The target was an HTH arsR-type domain-containing protein from unclassified Candidatus Peregrinibacteria.

Target sequence: MLSESHRQFLKTLGNPKRMELMLLLMQRPMTVTELMEKSDMEQSTVSHHLKRLKLCQFVKNKVNGKERIYSVNEETIEPLFRLMNKHVKKYCQRLCCQPS

Starting nanobody (VHH), numbered sequentially along the chain: EVQLLESGGGLVQPGGSLRLSCAASGRAGIVKNMGWFRQAPGKGREFVATIHLVLDNIYYGDSVKGRFTISRDNSKNTAYLQMNSLRAEDTAVYYCAAVKNIHAVGVTEENADYWGQGTQVTVSS

Modelled complex:
């Protein structure tokens, strides 16, 4: 069902660790090691969430020599995150965008 | 471990300008928000400015809006506070603070994970 697919799409991105990885990758493509260095996550956690993101084509990877480099899907996901970030920057205030 | 080091404080005349720097070292890459607070003698600590290092969301305290500008240099893990049109009431120790949580909306006294030791700014004729 289309509405169920939309819900699952949002639930996949709603995980705090997956959202952090997406926001980091919006800055530039990165390896697992770079994502570990920029987050407080162990390798197994980063790899696990990247596999989940890759299954749904939120991210892609490319082998560059000995390393896998991850990047956001430029066709659909990058524009979505640019718009989401713009909305958050312009409209999110204390109550609707802050943790309790 | 993350350490914050402020610099750029000093003595300046009213109407003058100063630029403060806060350099993060150690595991600096995990820092996701940086901000500035200040404490004048005999007063509580006051929020000055904050910036999200990934999303570039910026907020200012009411007393400094229009006079102070916060910015960042990701390559140096450093945040800056440009202070223009300084007044005697801006005299304070300025503290840098940081948060590692990317989901935080700025730095608050309650959510800060790291604090610098402070740098003195004195505005006097």
């Amino acid at each position: 069902m289309l509405s169920e697919s939309h819900r699952q799409f949002l639930k996949t991105l709603g995980n705090p660790k997956r959202m952090e990885l997406m926001l980091l990758l919006m800055q530039r493509p990165m390896t697992v090691t770079e994502l570990m260095e920029k987050s407080d996550m162990e390798q197994s956690t980063v790899s696990h969430h990247l596999k989940r993101l890759k299954l749904c084509q939120f991210v892609k990877n490319k082998v560059n020599g000995k390393e896998r480099i991850y990047s956001v899907n430029e066709e659909t996901i990058e524009p979505l995150f640019r718009l989401m970030n713009k909305h958050v920057k312009k409209y999110c205030q204390r109550l609707c965008c802050q943790p309790s | 471990e993350v350490q914050l080091l402020e610099s750029g404080g000093g003595l300046v005349q009213p109407g003058g300008s100063l630029r403060l720097s806060c350099a993060a070292s150690g595991r600096a890459g995990i820092v996701k928000n940086m901000g500035w607070f200040r404490q004048a003698p005999g007063k509580g600590r006051e929020f000055v400015a904050t910036i999200h290092l990934v999303l570039d969301n910026i907020y200012y305290g009411d007393s400094v809006k229009g006079r102070f500008t916060i910015s960042r240099d990701n390559s140096k893990n450093t945040a800056y506070l440009q202070m223009n049109s300084l007044r005697a009431e801006d005299t304070a120790v300025y503290y840098c603070a940081a948060v590692k949580n990317i989901h935080a909306v700025g730095v608050t006294e309650e959510n800060a994970d790291y604090w610098g030791q402070g740098t003195q700014v004195t505005v006097s004729s």

All structures and binding outcomes here are computed predictions, with no measured affinities behind them.

## Round 1: G29I, I30V, L53A, N57T

The nanobody received G29I and I30V in CDR1 and L53A and N57T in CDR2, and was predicted to bind far worse. In the starting design, I30 had rested against the target's S39 and N57 against its K89, while G29 and L53 made only glancing contact. The variant could not be placed reliably on the target, so its contacts offered no explanation. The starting sequence remained the working design.

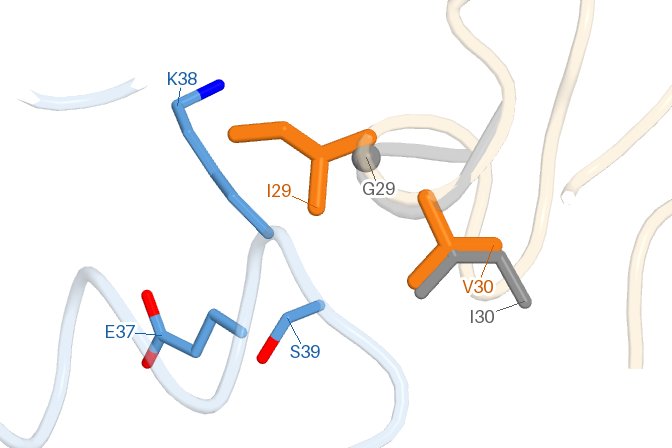
G29I and I30V are overlaid on the earlier pose near target E37, K38 and S39, with old side chains gray, new ones orange and target residues blue. Dashes in these pictures mark polar contacts in a single prediction; the text counts only contacts that most of the models share.

## Round 2: G29A, N57W

With G29A in CDR1 and N57W in CDR2, predicted affinity was higher. A29, like the glycine before it, only brushed target E37 and K38. N57 had lain against target K89 alone, whereas W57 spread across N85, V88 and K89. These share one face of a helix, where a broad indole ring can cover both a valine and the hydrocarbon stem of a lysine.

In CDR3, I102 also gained contact with target L24, and H103 with target E20. The tryptophan seemed the likelier contributor, though it was not tested alone. Both replacements entered the working design.

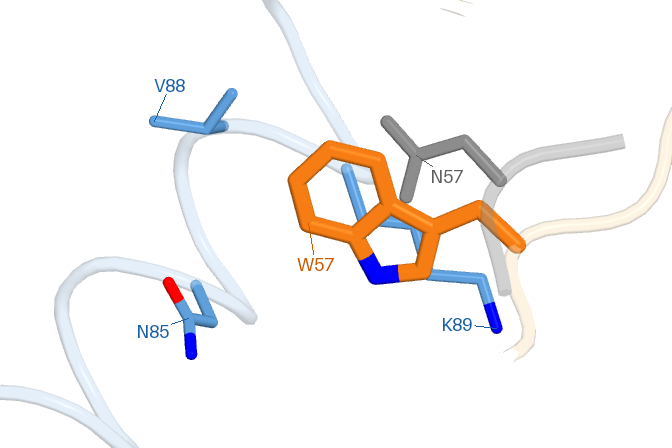
N57W is shown with target N85, V88 and K89.

## Round 3: W57R, H103F

Pairing W57R in CDR2 with H103F in CDR3 gave a variant predicted to bind more weakly. R57 merely grazed target V88, giving up the tryptophan's broad coverage. F103 kept the histidine's contacts with target P16, M19 and E20, but could not form its hydrogen bond to the P16 backbone.

Elsewhere, the binder's Y59 lost a hydrogen bond to target Q93, while A29 settled against target K38 and K32 gained a salt bridge to target E20. The losses apparently outweighed the gains, and neither replacement was kept.

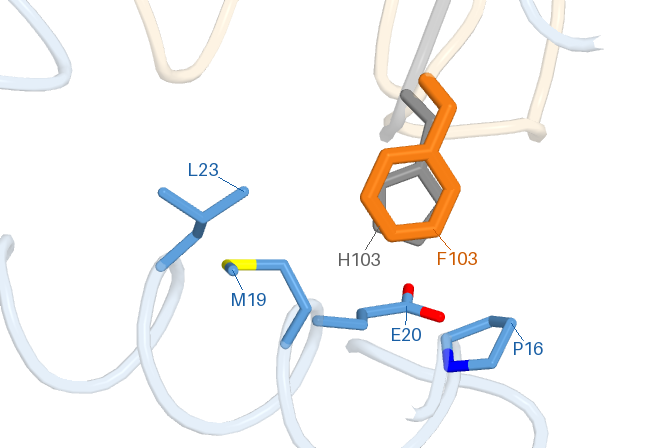
H103F is shown with target P16, M19, E20 and L23.

## Round 4: L55Y, Y59K

The CDR2 replacements L55Y and Y59K made the design far inferior by the score. L55 had skimmed target L23 and N85, and the larger tyrosine also reached V88 and K89 without fitting closely anywhere. Y59 had both leaned on target Q93 and hydrogen-bonded to it, but K59 hardly met it. Trading a flat ring for a flexible, charged chain plausibly removed useful surface contact. The working design stood.

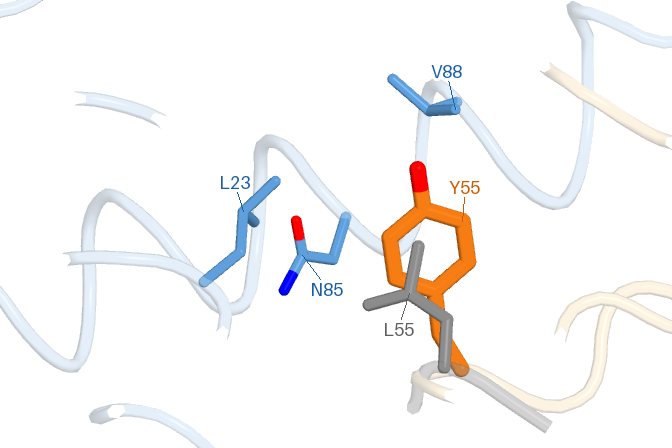
L55Y appears beside target L23, N85 and V88.

## Round 5: R27S, A29F, Y59F, I102L

After R27S, A29F, Y59F and I102L, spread over all three CDRs, predicted affinity was much lower. No dependable complex emerged, leaving only the old contacts as clues. Serine could not reproduce R27's salt bridge to target D40, and F59 lacked a hydroxyl to offer target Q93. F29 added bulk near target E37 and K38, while L102 reshaped the side chain facing target E20, L23 and L24. All four were dropped.

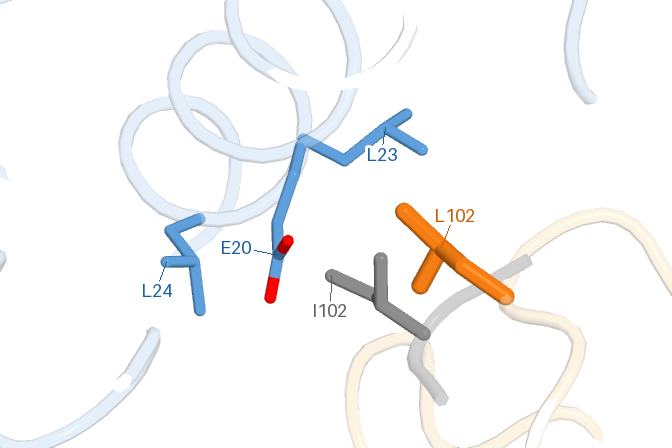
I102L is shown with target E20, L23 and L24.

## Round 6: I30F, L55E

A variant carrying I30F in CDR1 and L55E in CDR2 was predicted to bind far more weakly. I30 had sat against target D40, and L55 loosely beside target L23 and N85. A rigid ring may have fitted poorly at the first site, or a charge at the second, but the modelled placement was too uncertain to tell. The working design was unchanged.

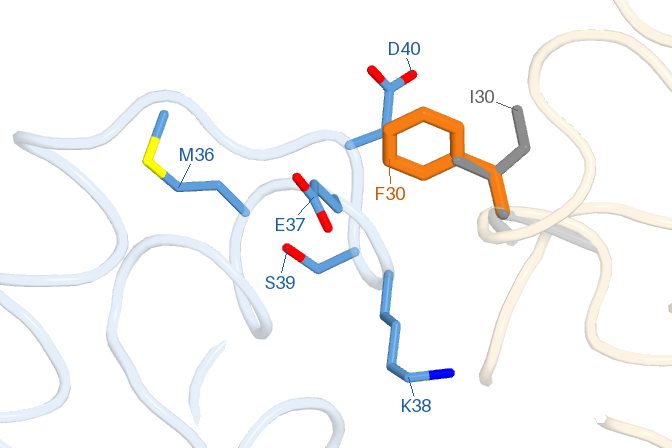
I30F is overlaid on the earlier pose beside target residues M36 through D40.

## Round 7: R27E, I30Y, W57L, Y59L

R27E and I30Y in CDR1 came with W57L and Y59L in CDR2, and the result was predicted to bind much worse. There was no trustworthy arrangement to inspect. In the old geometry, E27 would have faced a like charge on target D40, which I30 had also contacted. The leucines would have offered less surface to target N85, V88, K89 and Q93 than the rings they replaced. None was carried forward.

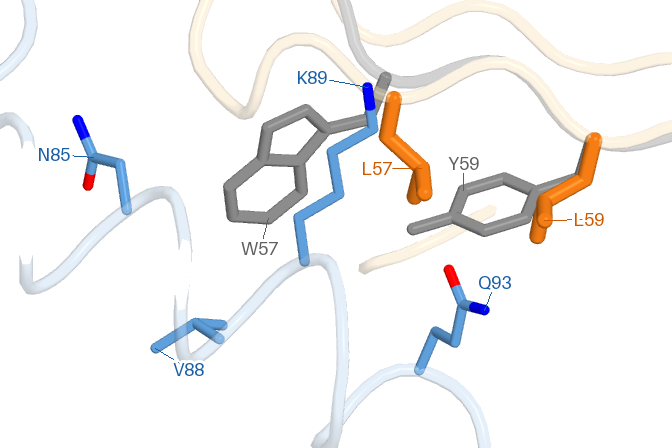
W57L and Y59L are overlaid on the earlier pose with target N85, V88, K89 and Q93.

## Round 8: L53I, V54I

With the neighbouring CDR2 replacements L53I and V54I, the design was inferior by the score. Position 53 stayed in faint contact with target Q27. I54, one carbon larger than valine, kept its hold on Q27 and also reached target L24. These contacts did not explain the decline, and the pair was set aside.

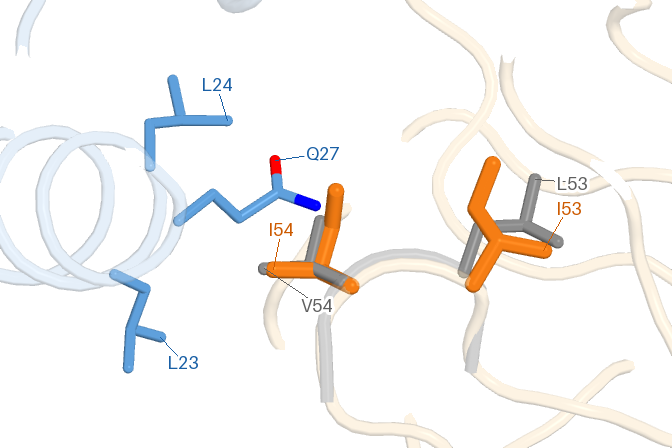
V54I and L53I appear with target L23, L24 and Q27.

## Round 9: K32V, L55R, I102V, V105A

Predicted affinity with K32V, L55R, I102V and V105A was far lower. The binder's position on the target was left unresolved. Valine could not supply K32's side-chain hydrogen bond to the backbone of target K38, and R55 brought a charge to a site near target L23. In CDR3, shortening I102 and V105 may have loosened their respective contacts with the target's E20, L23 and L24 patch and with its Q93. The variant was discarded.

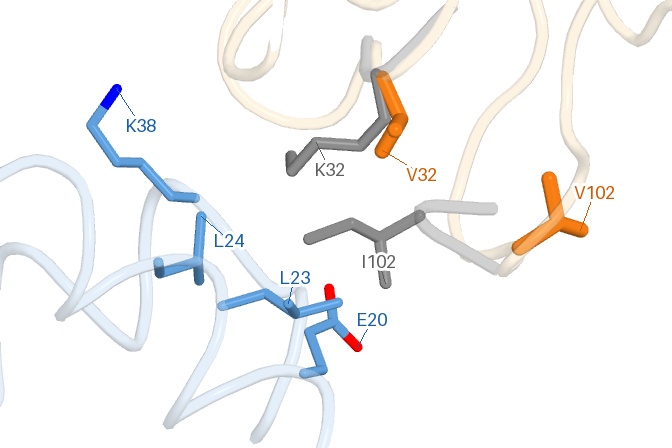
I102V and K32V are overlaid on the earlier pose with target E20, L23, L24 and K38.

## Round 10: R27K, A29K, Y59F, I102L

The combination of R27K, A29K, Y59F and I102L was predicted to bind far worse. K27 preserved the positive charge that had paired with target D40, yet no reliable binding mode appeared. K29 added a long, charged chain near target E37 and K38. Y59F and I102L recurred from round 5, which cast suspicion on them, although positions 27 and 29 had also changed both times. Nothing was retained.

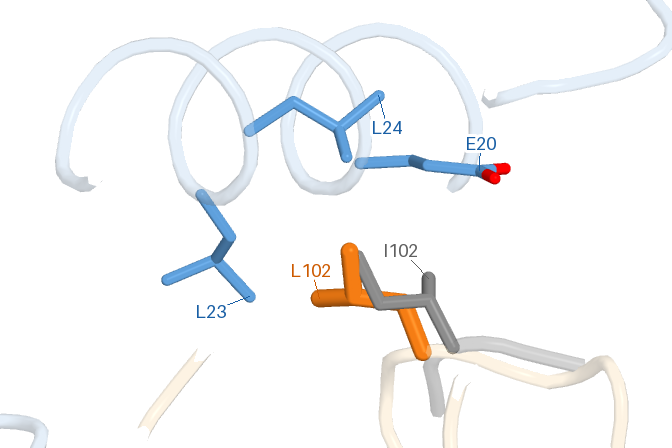
I102L appears beside target E20, L23 and L24.

## Round 11: H103F, V105I

CDR3 received H103F and V105I, and the nanobody was predicted to bind more tightly. F103 gave up the hydrogen bond to the target's P16 backbone, but still covered P16, M19 and E20 and now extended to L23. This largely nonpolar patch plausibly suited a phenyl ring. I105 lay against target Q93 as valine had, and the binder's V54 gained contact with target L24.

Since H103F had also appeared in round 3, the comparison pointed toward W57R as the problem there, without showing that F103 helped by itself. H103F and V105I joined the working design.

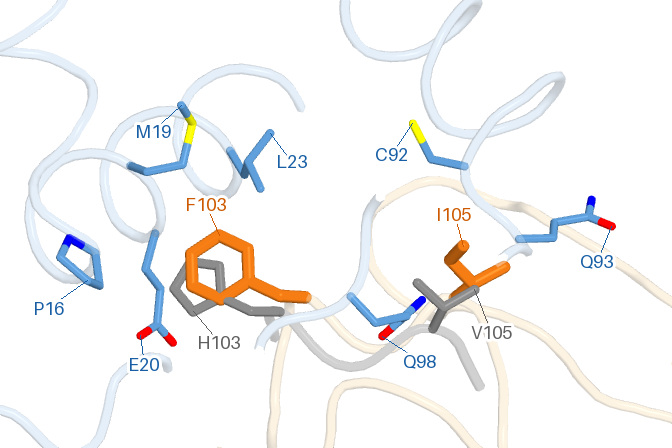
H103F and V105I are shown with target P16, M19, E20, L23, C92, Q93 and Q98.

## Round 12: I30G, I102Y

I30G in CDR1 and I102Y in CDR3 left the design far inferior by the score. I30 had only skirted target E37, K38 and D40, whereas I102 had nestled against target E20, L23 and L24. Tyrosine may have mismatched that surface, and glycine may have made CDR1 too flexible. Without a credible model of the complex, both ideas stayed tentative. Neither replacement was adopted.

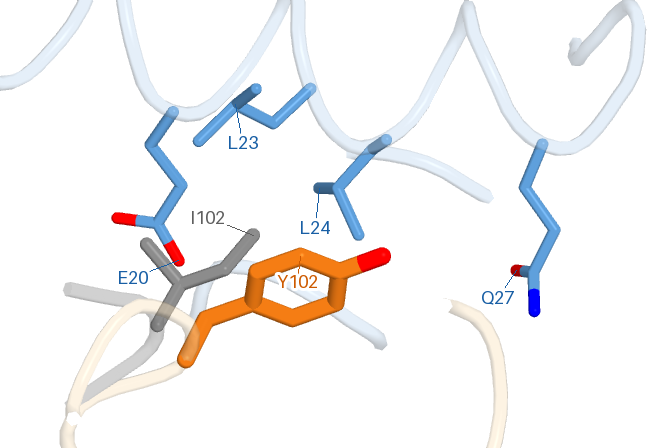
I102Y is overlaid on the earlier pose with target E20, L23, L24 and Q27.

## Round 13: R27G, I30T, L53G, F103I

With R27G, I30T, L53G and F103I, the nanobody was predicted to bind much more weakly. Its orientation on the target was uncertain. G27 removed the charge partnering target D40, T30 made a peripheral site more polar, and I103 took the ring away from the patch around target M19. L53 had hydrogen-bonded to target Q27 through its backbone, which glycine could still do, though perhaps from a less steady loop. The working design stayed as it was.

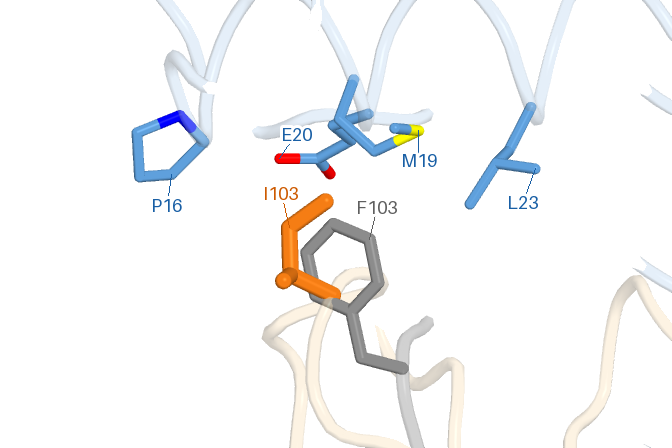
F103I is shown with target P16, M19, E20 and L23.

## Round 14: A29G, W57D, I105Q, D113N

Together, A29G, W57D, I105Q and D113N gave a much lower predicted affinity. D57 formed a salt bridge with target K89 but no longer covered N85 or V88. G29 had a lighter touch on target E37 and K38 than alanine, and Q105 left target Q93 and only brushed C92. Position 113 made no lasting target contact either way.

The binder also lost the L53 hydrogen bond to target Q27, and the contacts of V54 and F103 with target L24 and L23, respectively. It gained contact between I30 and target S39, and a salt bridge from K100 to target D40. The new charge pairs apparently could not offset the lost packing, perhaps because charges must shed water to pair. The variant was not kept.

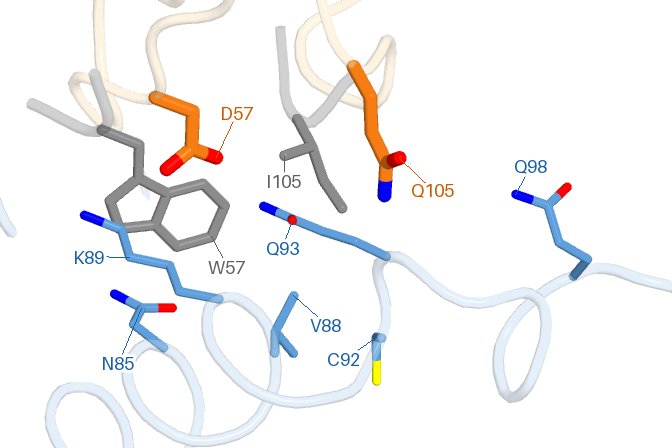
I105Q and W57D appear with target N85, V88, K89, C92, Q93 and Q98.

## Round 15: I30L, L55D, Y59Q, I102T

The variant with I30L, L55D, Y59Q and I102T was predicted to bind far worse. It yielded no well-defined complex, so the cause remained open. T102 put a smaller, polar group where isoleucine had met target L23 and L24, and Q59 removed the ring beside target Q93. L30 and D55 altered sites of only light contact. All four were left behind.

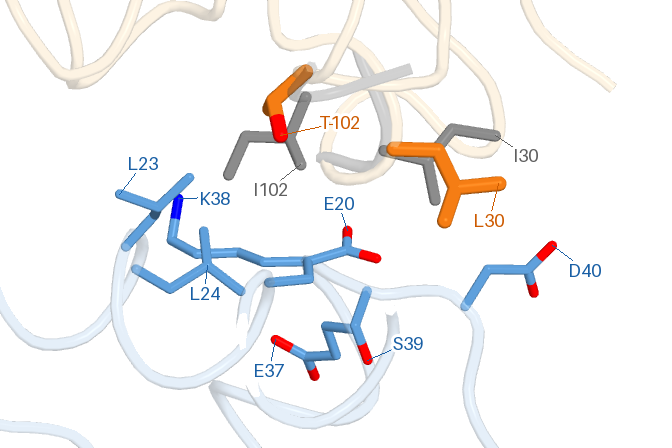
I102T and I30L are overlaid on the earlier pose with target E20, L23, L24 and E37 through D40.

## Round 16: V54I, Y59W, V99S, G106M

V54I and Y59W in CDR2, with V99S and G106M in CDR3, produced a design that was superior by the score. I54 kept valine's contacts with target L24 and Q27. W59 lost tyrosine's hydrogen bond to target Q93 but lay across both Q93 and K89, suggesting that ring surface could stand in for that bond. Positions 99 and 106 had no persistent target contact before or after, so any effect was probably indirect.

The binder's K32 also gained a salt bridge to target E20, and I105 gained contact with target C92. No single replacement could be credited, and all four were carried forward.

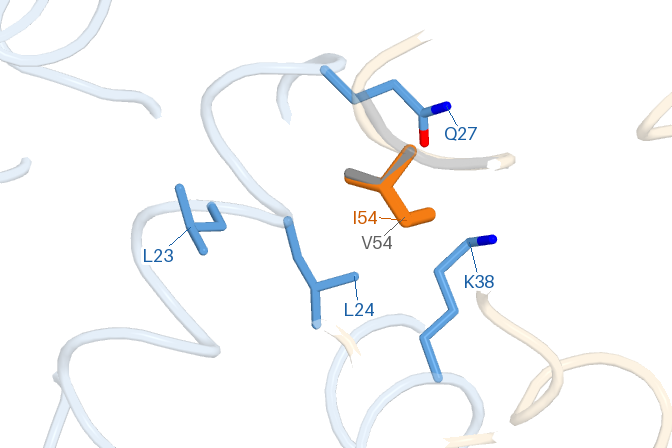
V54I is shown with target L23, L24, Q27 and K38.

## The final design

The round 16 design was the best overall and was predicted to bind far better than the start, with a confidently modelled interface. It carried G29A, V54I, N57W, Y59W, V99S, H103F, V105I and G106M.

Final sequence: EVQLLESGGGLVQPGGSLRLSCAASGRAAIVKNMGWFRQAPGKGREFVATIHLILDWIWYGDSVKGRFTISRDNSKNTAYLQMNSLRAEDTAVYYCAASKNIFAIMVTEENADYWGQGTQVTVSS

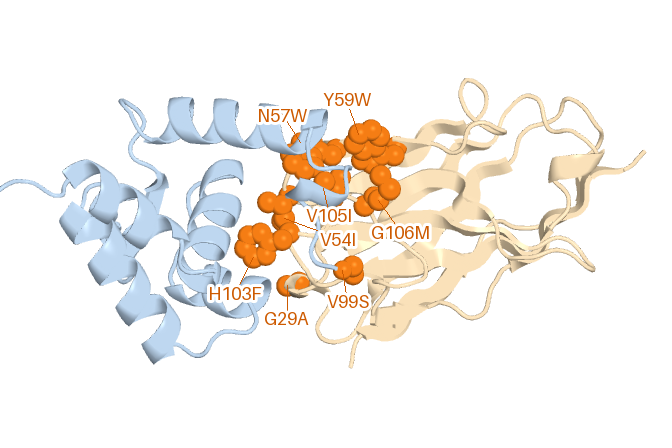
The whole final complex is shown with the target pale blue, the binder pale orange and side chains that differ from the start as orange spheres.

The predictions favored broad, nonpolar coverage of two target helices, although replacements always came in groups and each position's preference was therefore an inference. On the helix bearing target P16, M19, E20, L23, L24 and Q27, they favored a ring at binder position 103, isoleucine at 102 and a branched aliphatic residue at 54. Around target N85, V88 and K89 and the adjoining C92 and Q93, they favored tryptophan at 57, tryptophan or tyrosine at 59, and isoleucine or valine at 105. Polar contacts completed the interface: binder R27 with target D40, binder K32 with target E20 and the K38 backbone, and the binder's L53 backbone with target Q27. Beside the target's E37 to D40 stretch, a small A29 and a branched I30 fitted well.

The predictions disfavored variants that removed the rings at 57 or 59, put a charge or tyrosine at 55, or traded packing for salt bridges. Every variant that replaced R27, I30 or I102, even conservatively, lost a reliable placement. What they favored was keeping those residues and extending aromatic contact over the neighbouring helix faces.